Nanobody variants against ribosome-binding factor A

The target was bacterial ribosome-binding factor A: MNGCSRVKRVGSLLRREISLVLRDRVKDPRVREVVVTGVDVSEDLRYARAYVSVMGSPQEQRDAIEGLNRASRFIRAELGRRLRIRRIPEIAFLRDTSFEYGAYIEELLRRVRGGG

The starting nanobody, numbered sequentially along its chain, was: DVQLVESGGGLVQPGGSLRLSCAASGFTPSDGAMGWFRQAPGKEREFIGAIRLSDGTAYYAVSEKGRFTISRDNSKNTLYLQMNSLRPEDTAVYYCAAQMRFNPITMNAQRYFYWGQGTLVTVSS

Here is the predicted structure of the unmutated complex.
């Protein structure tokens, strides 16, 4: 019956819709080159973390994240116009750090087969 | 609505063992994960290990060298951390954390939405 949780469905929806808002409505050149790689949503659907991949120097990456977070209320308002869900979560943007852990993934798989 | 409560911390001698528990409530385990992190004073938070809730696959930081075992009691929605051969360097606040949706980079603390308050483990003679 429940093949996909509400948290997962809303997260996937927000990832797509935030990407469109950034492309279509946000003019800041620092945020035009970001890619939204994922969205995690709290169980009560009040809060979301949007992870972004940012090209450039460390300073350019910090500037992009800062700009996204300054625009967060605008982005949430735009999502409210586009979506027919009861409440758009408050959105915090974080740089996706998954790439920095890539070298350690093999070390983390030490016991993959043990449980199934 | 989600709560994680750690217990089992305390003072233990070097070479000793300790088992930590994390009771989860309000958490509906479908395809998320639960894990353990620790933070010693003045140091960055360190990943210990995690379990994917859908299939029980466990992931460990290589640095623990097999001294720590993570297990889960699905019937009680409780995560455990068994720590053996404890050293003074293991002194830290130990945190239980949870992901609502599994992320394969299990060591990435930013992907854990919920955190417990922590339980202090002190390894000292």
């Amino acid at each position: 019956m429940n093949g996909c949780s509400r948290v997962k469905r809303v997260g996937s929806l927000l990832r797509r819709e935030i990407s469109l808002v950034l492309r279509d409505r946000v003019k800041d050149p620092r945020v035009r080159e970001v890619v939204v790689t994922g969205v995690d949503v709290s169980e009560d659907l009040r809060y979301a973390r949007a992870y972004v991949s940012v090209m450039g120097s460390p300073q350019e990456q910090r500037d992009a994240i800062e700009g996204l977070n300054r625009a967060s209320r605008f982005i949430r308002a735009e999502l409210g116009r586009r979506l027919r869900i009861r409440r758009i979560p408050e959105i915090a943007f974080l740089r996706d750090t998954s790439f920095e852990y890539g070298a350690y993934i093999e070390e983390l798989l030490r016991r993959v087969r043990g449980g199934g | 609505d989600v709560q994680l409560v750690e217990s089992g911390g305390g003072l233990v001698q070097p070479g000793g063992s300790l088992r930590l528990s994390c009771a989860a409530s309000g958490f509906t385990p479908s395809d998320g994960a639960m894990g353990w992190f620790r933070q010693a004073p003045g140091k960055e938070r360190e990943f210990i290990g995690a379990i994917r809730l859908s299939d029980g696959t466990a992931y460990y930081a290589v640095s623990e060298k097999g001294r720590f075992t993570i297990s889960r009691d699905n019937s009680k929605n409780t995560l455990y951390l068994q720590m053996n051969s404890l050293r003074p360097e293991d002194t830290a606040v130990y945190y239980c954390a949870a992901q609502m949706r599994f992320n394969p980079i299990t060591m990435n603390a930013q992907r854990y939405f919920y955190w417990g308050q922590g339980t202090l483990v002190t390894v000292s003679s």

Every structure, and every gain, loss or lack of change described here, was computed rather than measured.

1. Arg101Tyr/Asn108His, both in CDR3, ranked far worse than the starting design, which remained the running best. Binder Arg101 had formed a salt bridge with target Asp40 and a hydrogen bond to the Val39 backbone, while binder Asn108 had hydrogen-bonded to target Thr97. The mutant could not be placed reliably on the target. Losing the positive charge beside Asp40 was a plausible cause, although the replacements were not tested separately.

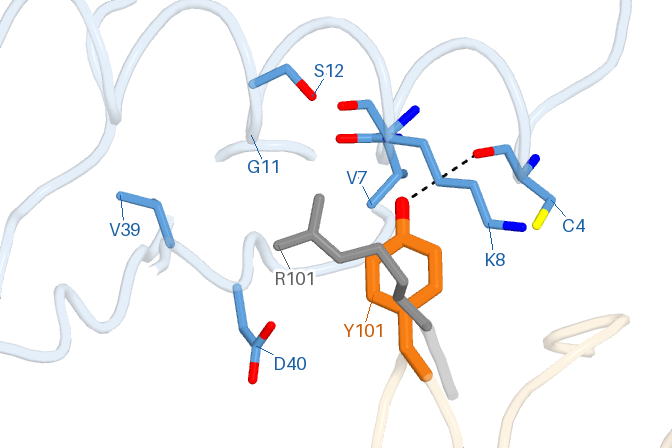
Arg101Tyr, with the old side chain in gray, the new one in orange, and target residues including Lys8, Val39 and Asp40 in blue. These views use one predicted model apiece and draw its polar contacts as dashes; a bond that most other predictions lack is treated as absent in the text.

2. Pro29Ser/Ala58Tyr was predicted to boost binding and became the running best. In CDR2, Ala58 had only grazed target Val112, whereas Tyr58 lay against Val112 and Gly114 and shared a backbone hydrogen bond with Val112. Binder Phe47, Gly56 and Tyr59 gained contacts with target Leu109, Gly114 and Arg111, respectively. In CDR1, Ser29 brushed target Cys4 and Glu43, where proline had made no lasting contact. The wider hold on the target's C-terminal end may have explained the gain, but either replacement could have contributed.

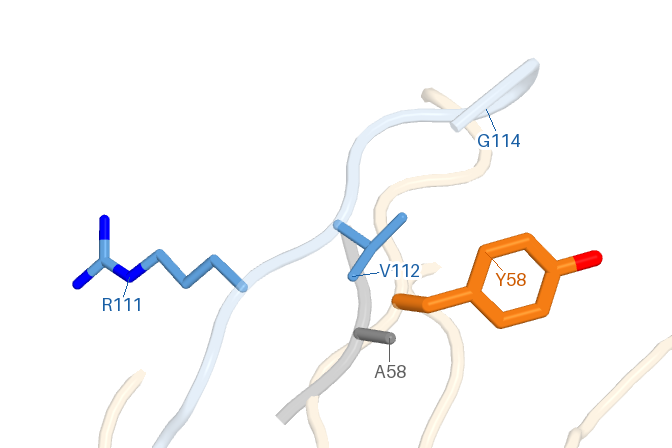
Ala58Tyr beside target Arg111, Val112 and Gly114.

3. Ser29Tyr/Tyr58Phe was expected to be a much weaker binder than the running best. No dependable complex emerged. Phenylalanine kept the ring at binder position 58, and the hydrogen bond to target Val112 had used the backbone rather than the hydroxyl. Suspicion therefore fell more on the bulky Tyr29, which replaced a small residue near target Cys4 and Glu43.

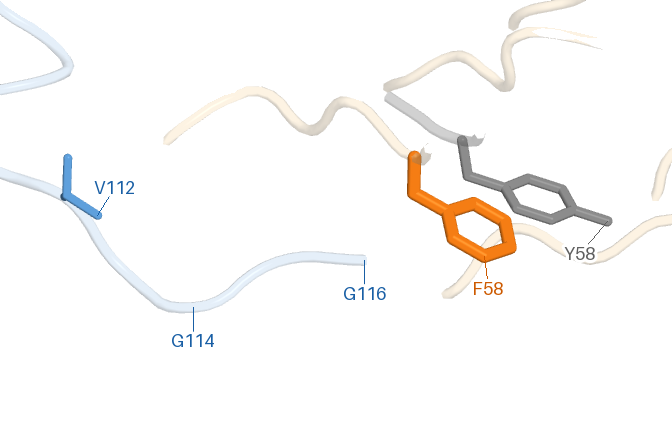
Tyr58Phe with target Val112, Gly114 and Gly116.

4. Ser29Phe/Ile105Tyr was far less likely to bind, by the model, and was dropped. In CDR3, binder Ile105 had rested against Ser98, Tyr101 and Ile105 of a target helix, and binder Ser29 had sat at the edge of the interface. A large ring might have been hard to accommodate at either site, but the mutant's placement was too uncertain to tell.

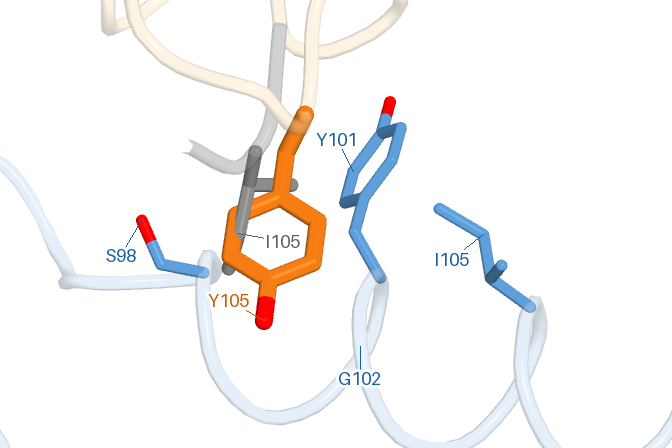
Binder Ile105Tyr with target Ser98, Tyr101, Gly102 and Ile105.

5. Tyr59Asn, a single replacement in CDR2, was expected to hurt greatly and was not kept. Binder Tyr59 had leaned on target Arg111, and with asparagine the nanobody had no well-defined position on the target. The ring may have mattered for that contact, for supporting the shape of CDR2, or for both.

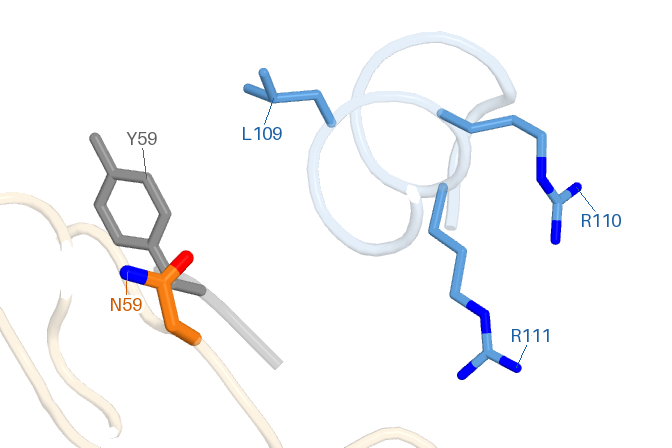
Tyr59Asn near target Leu109, Arg110 and Arg111.

6. With Met100Tyr/Ile105Phe, the design ranked far below the running best. Binder Met100 had lain against target Val7 and Glu43, and binder Ile105 against the helix carrying target Tyr101. Both replacements put rigid rings where aliphatic chains had fitted, which suggested crowding, though there was no trustworthy complex in which to check this.

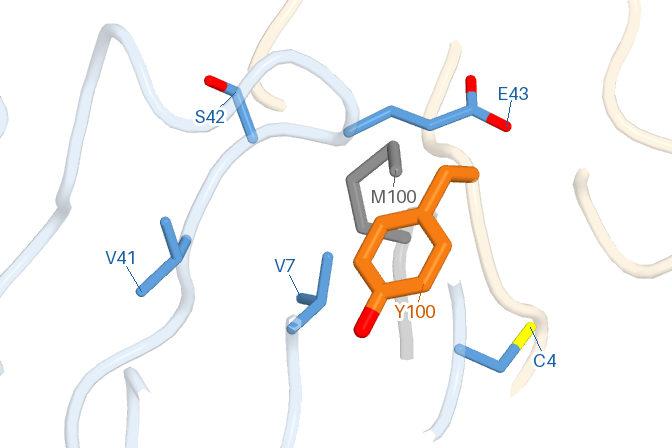
Met100Tyr among target Val7, Val41, Ser42 and Glu43.

7. Met100Thr ranked better and was carried forward. Binder Thr100 gave up methionine's contacts with target Val7 and Glu43 and instead hydrogen-bonded to the backbone of Val41, in a target strand. Target Glu43 gained hydrogen bonds from binder Ser29 and contact with binder Tyr114, which left target Ser42. Binder Tyr60 also stopped resting on target Arg110. A short side chain with a hydroxyl seemed to suit the exposed strand backbone, and it may have let neighbouring residues settle around Glu43.

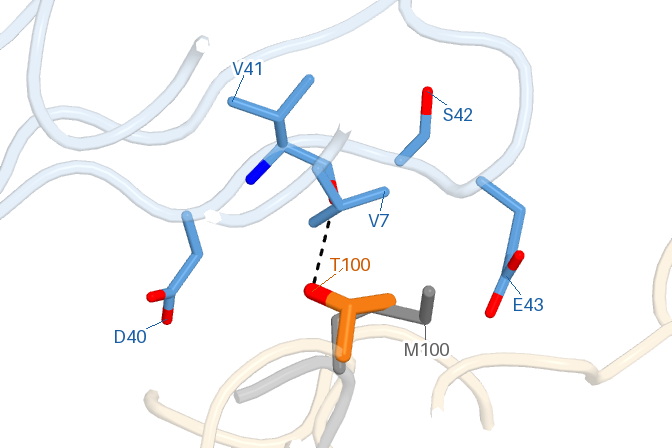
Met100Thr with target Val7 and the stretch from Asp40 to Glu43.

8. Ile105Ser/Thr106Met was predicted to diminish binding, so the running best stood. Binder Ser105 hydrogen-bonded to target Ser98 but lost isoleucine's nonpolar contacts with target Tyr101 and Ile105. Binder Met106 settled against target Leu109, which threonine had scarcely reached. The new contacts apparently did not repay the loss of hydrophobic cover on the helix.

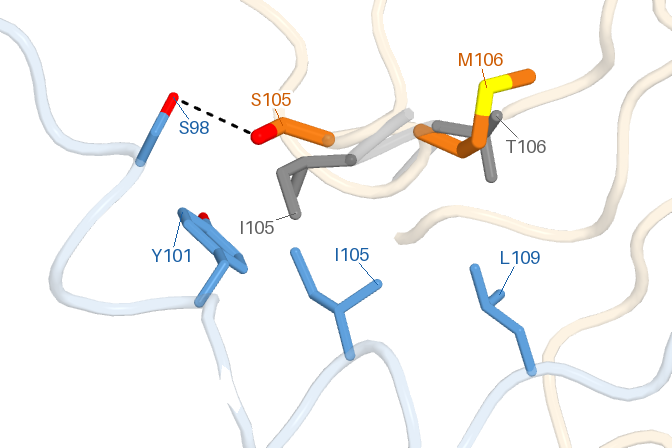
Binder Ile105Ser/Thr106Met with target Ser98, Tyr101, Ile105 and Leu109.

9. Tyr59Arg/Phe113Ile ranked far worse and was set aside. In CDR3, Phe113 had covered a target patch formed by Asp40, Val41, Ser42, Tyr47 and Arg49, and isoleucine offered less surface and no flat face for it. At binder position 59, arginine would have brought a like charge near target Arg111. Either change could have accounted for the lack of a convincing complex.

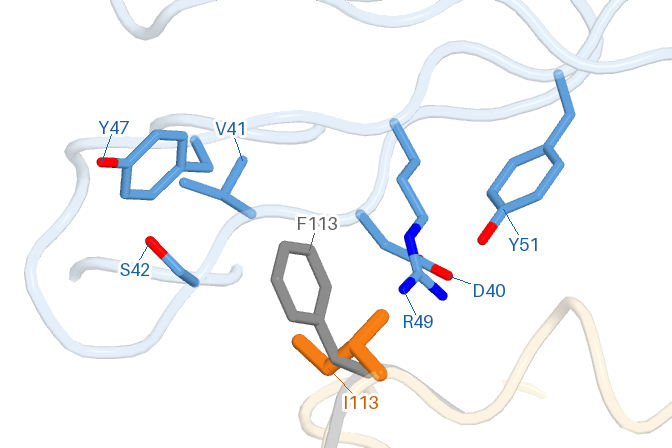
Phe113Ile laid onto the earlier design's pose, with target Asp40, Val41, Ser42, Tyr47 and Arg49.

10. Arg111Asn alone made the nanobody much less likely to bind, by the model. This CDR3 arginine had formed a salt bridge with target Asp40 and lain against target Tyr51. Asparagine, neutral and much shorter, probably could do neither job. The mutant found no settled orientation and was discarded.

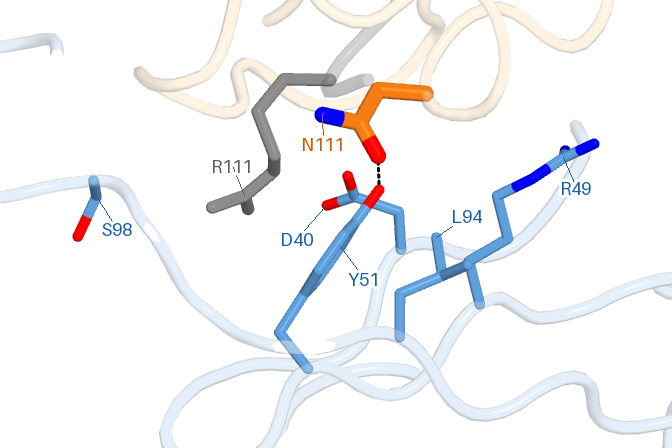
Binder Arg111Asn with target Asp40, Arg49 and Tyr51.

11. Ser29Phe/Tyr58Thr was expected to hurt severely, leaving the running best unchanged. Binder Ser29 had been hydrogen-bonding to target Glu43 through both backbone and side chain, and phenylalanine had no hydroxyl to offer. Threonine at binder position 58 removed the ring that had met target Val112 and Gly114. The predicted complex was too uncertain to show which loss mattered more.

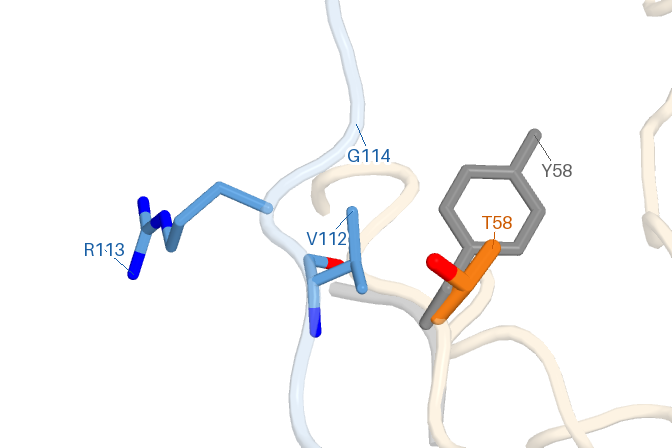
Tyr58Thr superimposed on the earlier design's pose, near target Val112, Arg113 and Gly114.

12. Thr100Phe was predicted to diminish binding sharply and was not adopted. It removed the binder hydroxyl that had bonded to the target's Val41 backbone, and no reliable arrangement remained. Methionine had been tolerated without that bond, so the bulk and rigidity of the ring probably added to the damage, in line with the Tyr100 of mutant 6.

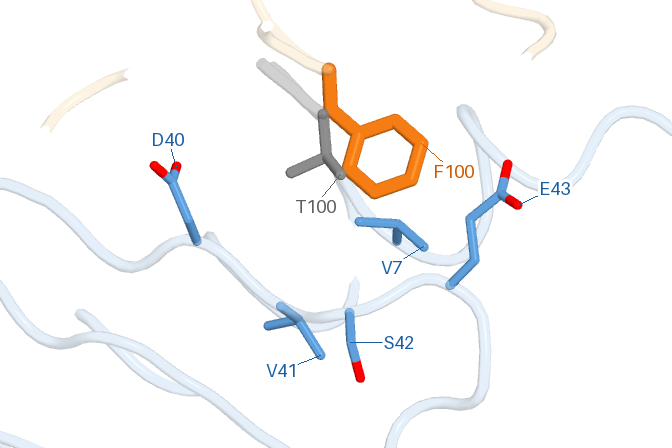
Thr100Phe beside target Val7, Asp40, Val41 and Glu43.

13. Tyr58Thr/Phe113Trp was expected to be a stronger binder and became the running best. Binder Trp113 kept phenylalanine's contacts with target Asp40, Val41, Ser42, Tyr47 and Arg49 and extended to Ala48, while binder Met107 regained a contact with target Tyr104. Thr58 had no lasting contact, and binder Phe47, Tyr59 and Tyr60 lost interactions with target Leu109, Arg111 and Arg110, respectively. Fuller coverage of the strands by the larger ring may have outweighed those losses, although neither replacement was tried alone.

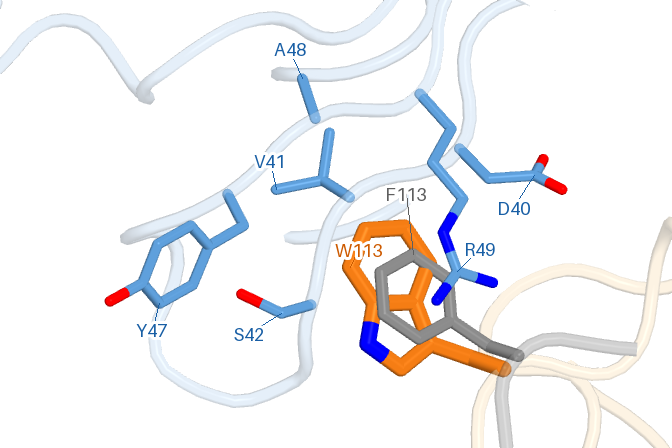
Phe113Trp with target Asp40, Val41, Ser42, Tyr47, Ala48 and Arg49.

14. Thr100Asn/Met107Asn ranked far worse than the new running best. Binder Met107 had nestled against Tyr101, Tyr104 and Ile105 on the target helix, a largely nonpolar surface that would be a poor match for a short amide. Asn100, though polar, may not have reproduced threonine's geometry at the target's Val41 backbone. Without a credible complex, these explanations could not be separated.

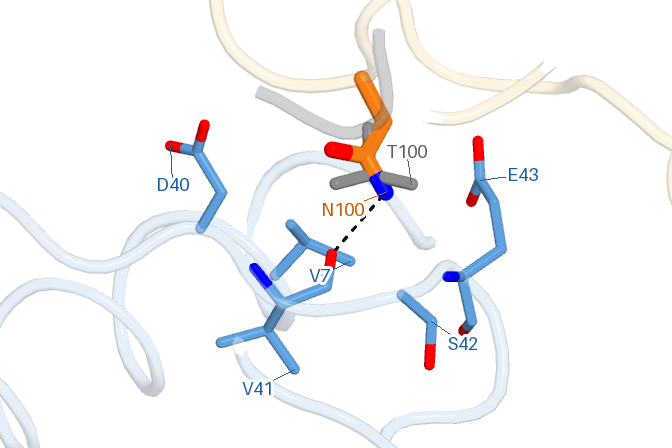
Thr100Asn near target Val7, Val41, Ser42 and Glu43.

15. For Gln110Glu/Trp113Phe, the prediction was a much weaker binder, and the pair was rejected. Binder Gln110 had lain against target Tyr51 and hydrogen-bonded to the backbones of Arg95 and Thr97 and to the Thr97 side chain. Glu110 held on only through its own backbone, to target Arg49 and Tyr51, plausibly because a carboxylate cannot donate hydrogen bonds as an amide does. Binder Phe113 no longer reached target Ala48. New contacts from binder Ile105 and Thr106 to target Tyr104, and from binder Tyr112 to target Arg49, did not compensate.

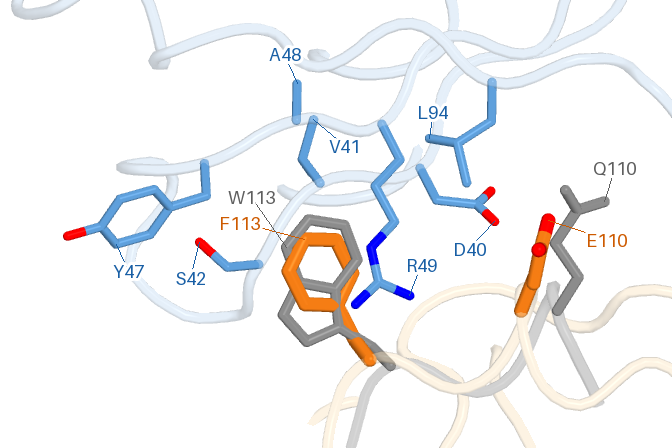
Gln110Glu/Trp113Phe with target residues including Asp40, Tyr47, Ala48, Arg49 and Leu94.

16. Asp31Ser/Tyr112Phe was far less likely to bind, by the model, than the running best. In CDR1, Asp31 had hydrogen-bonded to both the backbone and side chain of target Ser5 and rested against Lys8, whereas Ser31 kept only the bond to the Ser5 side chain. Binder residue 112 made just a glancing contact with target Arg49 in either form. The visible loss was thus at position 31, where a negative charge may have suited the nearby lysine, but a role for the Tyr112 hydroxyl was not excluded.

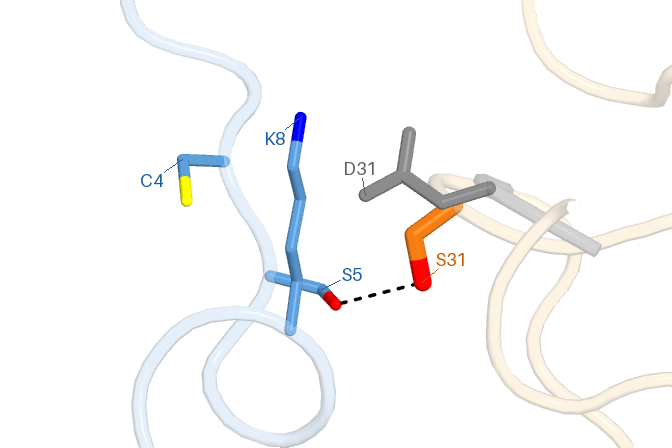
Asp31Ser with target Cys4, Ser5 and Lys8.

17. Gln110Glu/Trp113Asp was expected to hurt badly and was not retained. The binder lost both the amide that had bonded to target Arg95 and Thr97 and the ring that had covered the strands, and its position became uncertain. Added negative charge near target Asp40 may have made matters worse.

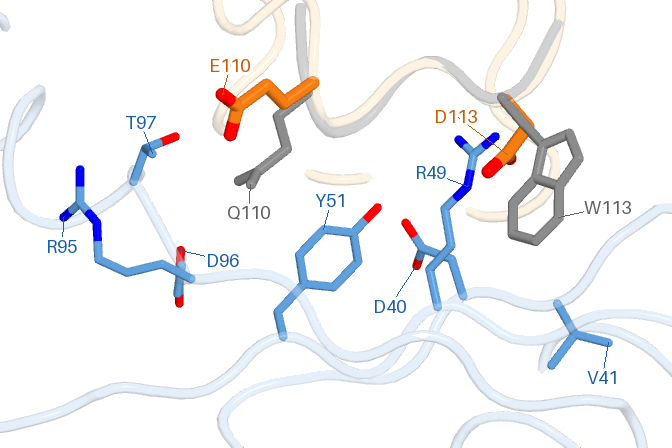
Gln110Glu/Trp113Asp laid onto the earlier design's pose, with target Asp40, Arg49, Tyr51, Arg95 and Thr97.

18. Thr100Val/Trp113Thr ranked far worse, and the running best stayed in place. Valine resembled threonine in shape but lacked the hydroxyl for the target's Val41 backbone, and binder Thr113 was probably too small to span the patch around target Tyr47 and Arg49. No dependable complex was obtained, and the cost could not be assigned to either replacement.

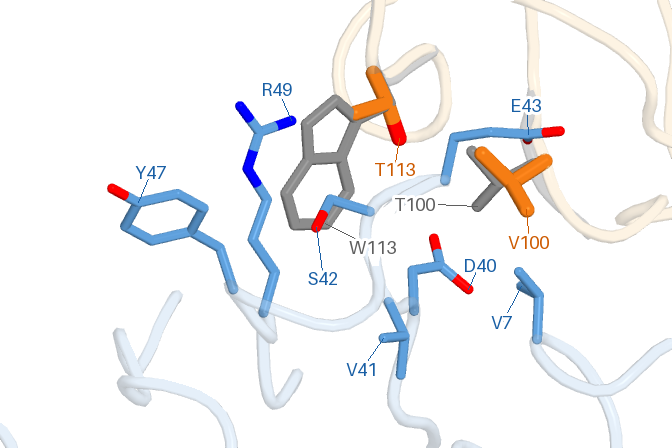
Thr100Val/Trp113Thr overlaid on the earlier design's pose, with target Val7, Val41, Tyr47 and Arg49.

The best design overall was mutant 13, which ranked far better than the start and had a confidently predicted interface. It carried Pro29Ser/Ala58Thr/Met100Thr/Phe113Trp, giving the sequence: DVQLVESGGGLVQPGGSLRLSCAASGFTSSDGAMGWFRQAPGKEREFIGAIRLSDGTTYYAVSEKGRFTISRDNSKNTLYLQMNSLRPEDTAVYYCAAQTRFNPITMNAQRYWYWGQGTLVTVSS

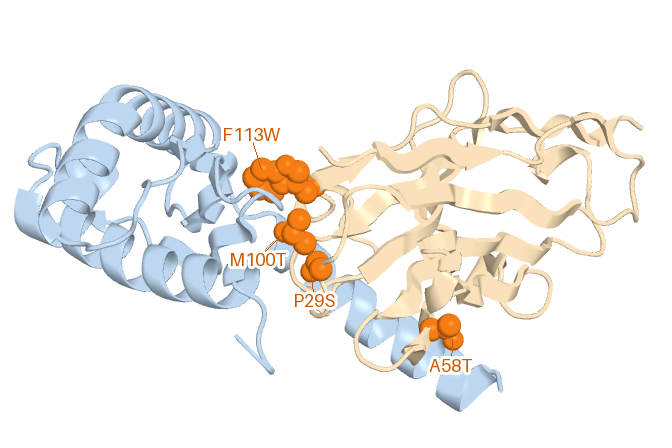
The whole final complex, with the target in pale blue, the binder in pale orange and the side chains that differ from the start as orange spheres.

The predictions favored an interface carried mainly by CDR3. Against the target's strands, they favored a broad aromatic ring at binder position 113, tryptophan in the best design, and a small hydroxyl-bearing threonine at 100 to bond with the target's Val41 backbone. They also favored arginine at binder position 111, paired with target Asp40, and glutamine at 110, bonded to target Arg95 and Thr97. The helix around target Tyr101 was best matched by the binder's nonpolar Ile105 and Met107. In CDR1, a small Ser29 suited target Glu43, and Asp31 suited target Ser5 and Lys8. The ring at binder position 58 was dispensable, at least alongside Trp113.

The clearest things to avoid, each tested alone, were phenylalanine at binder position 100 and asparagine in place of Arg111 or Tyr59, even though Tyr59 had lost its target contact in the best design. On the less direct evidence of paired replacements, the predictions also disfavored rings at binder positions 29 and 105, small polar residues at 105 and 107, an acid at 110, nonaromatic residues at 113, and the loss of Asp31 or Arg101.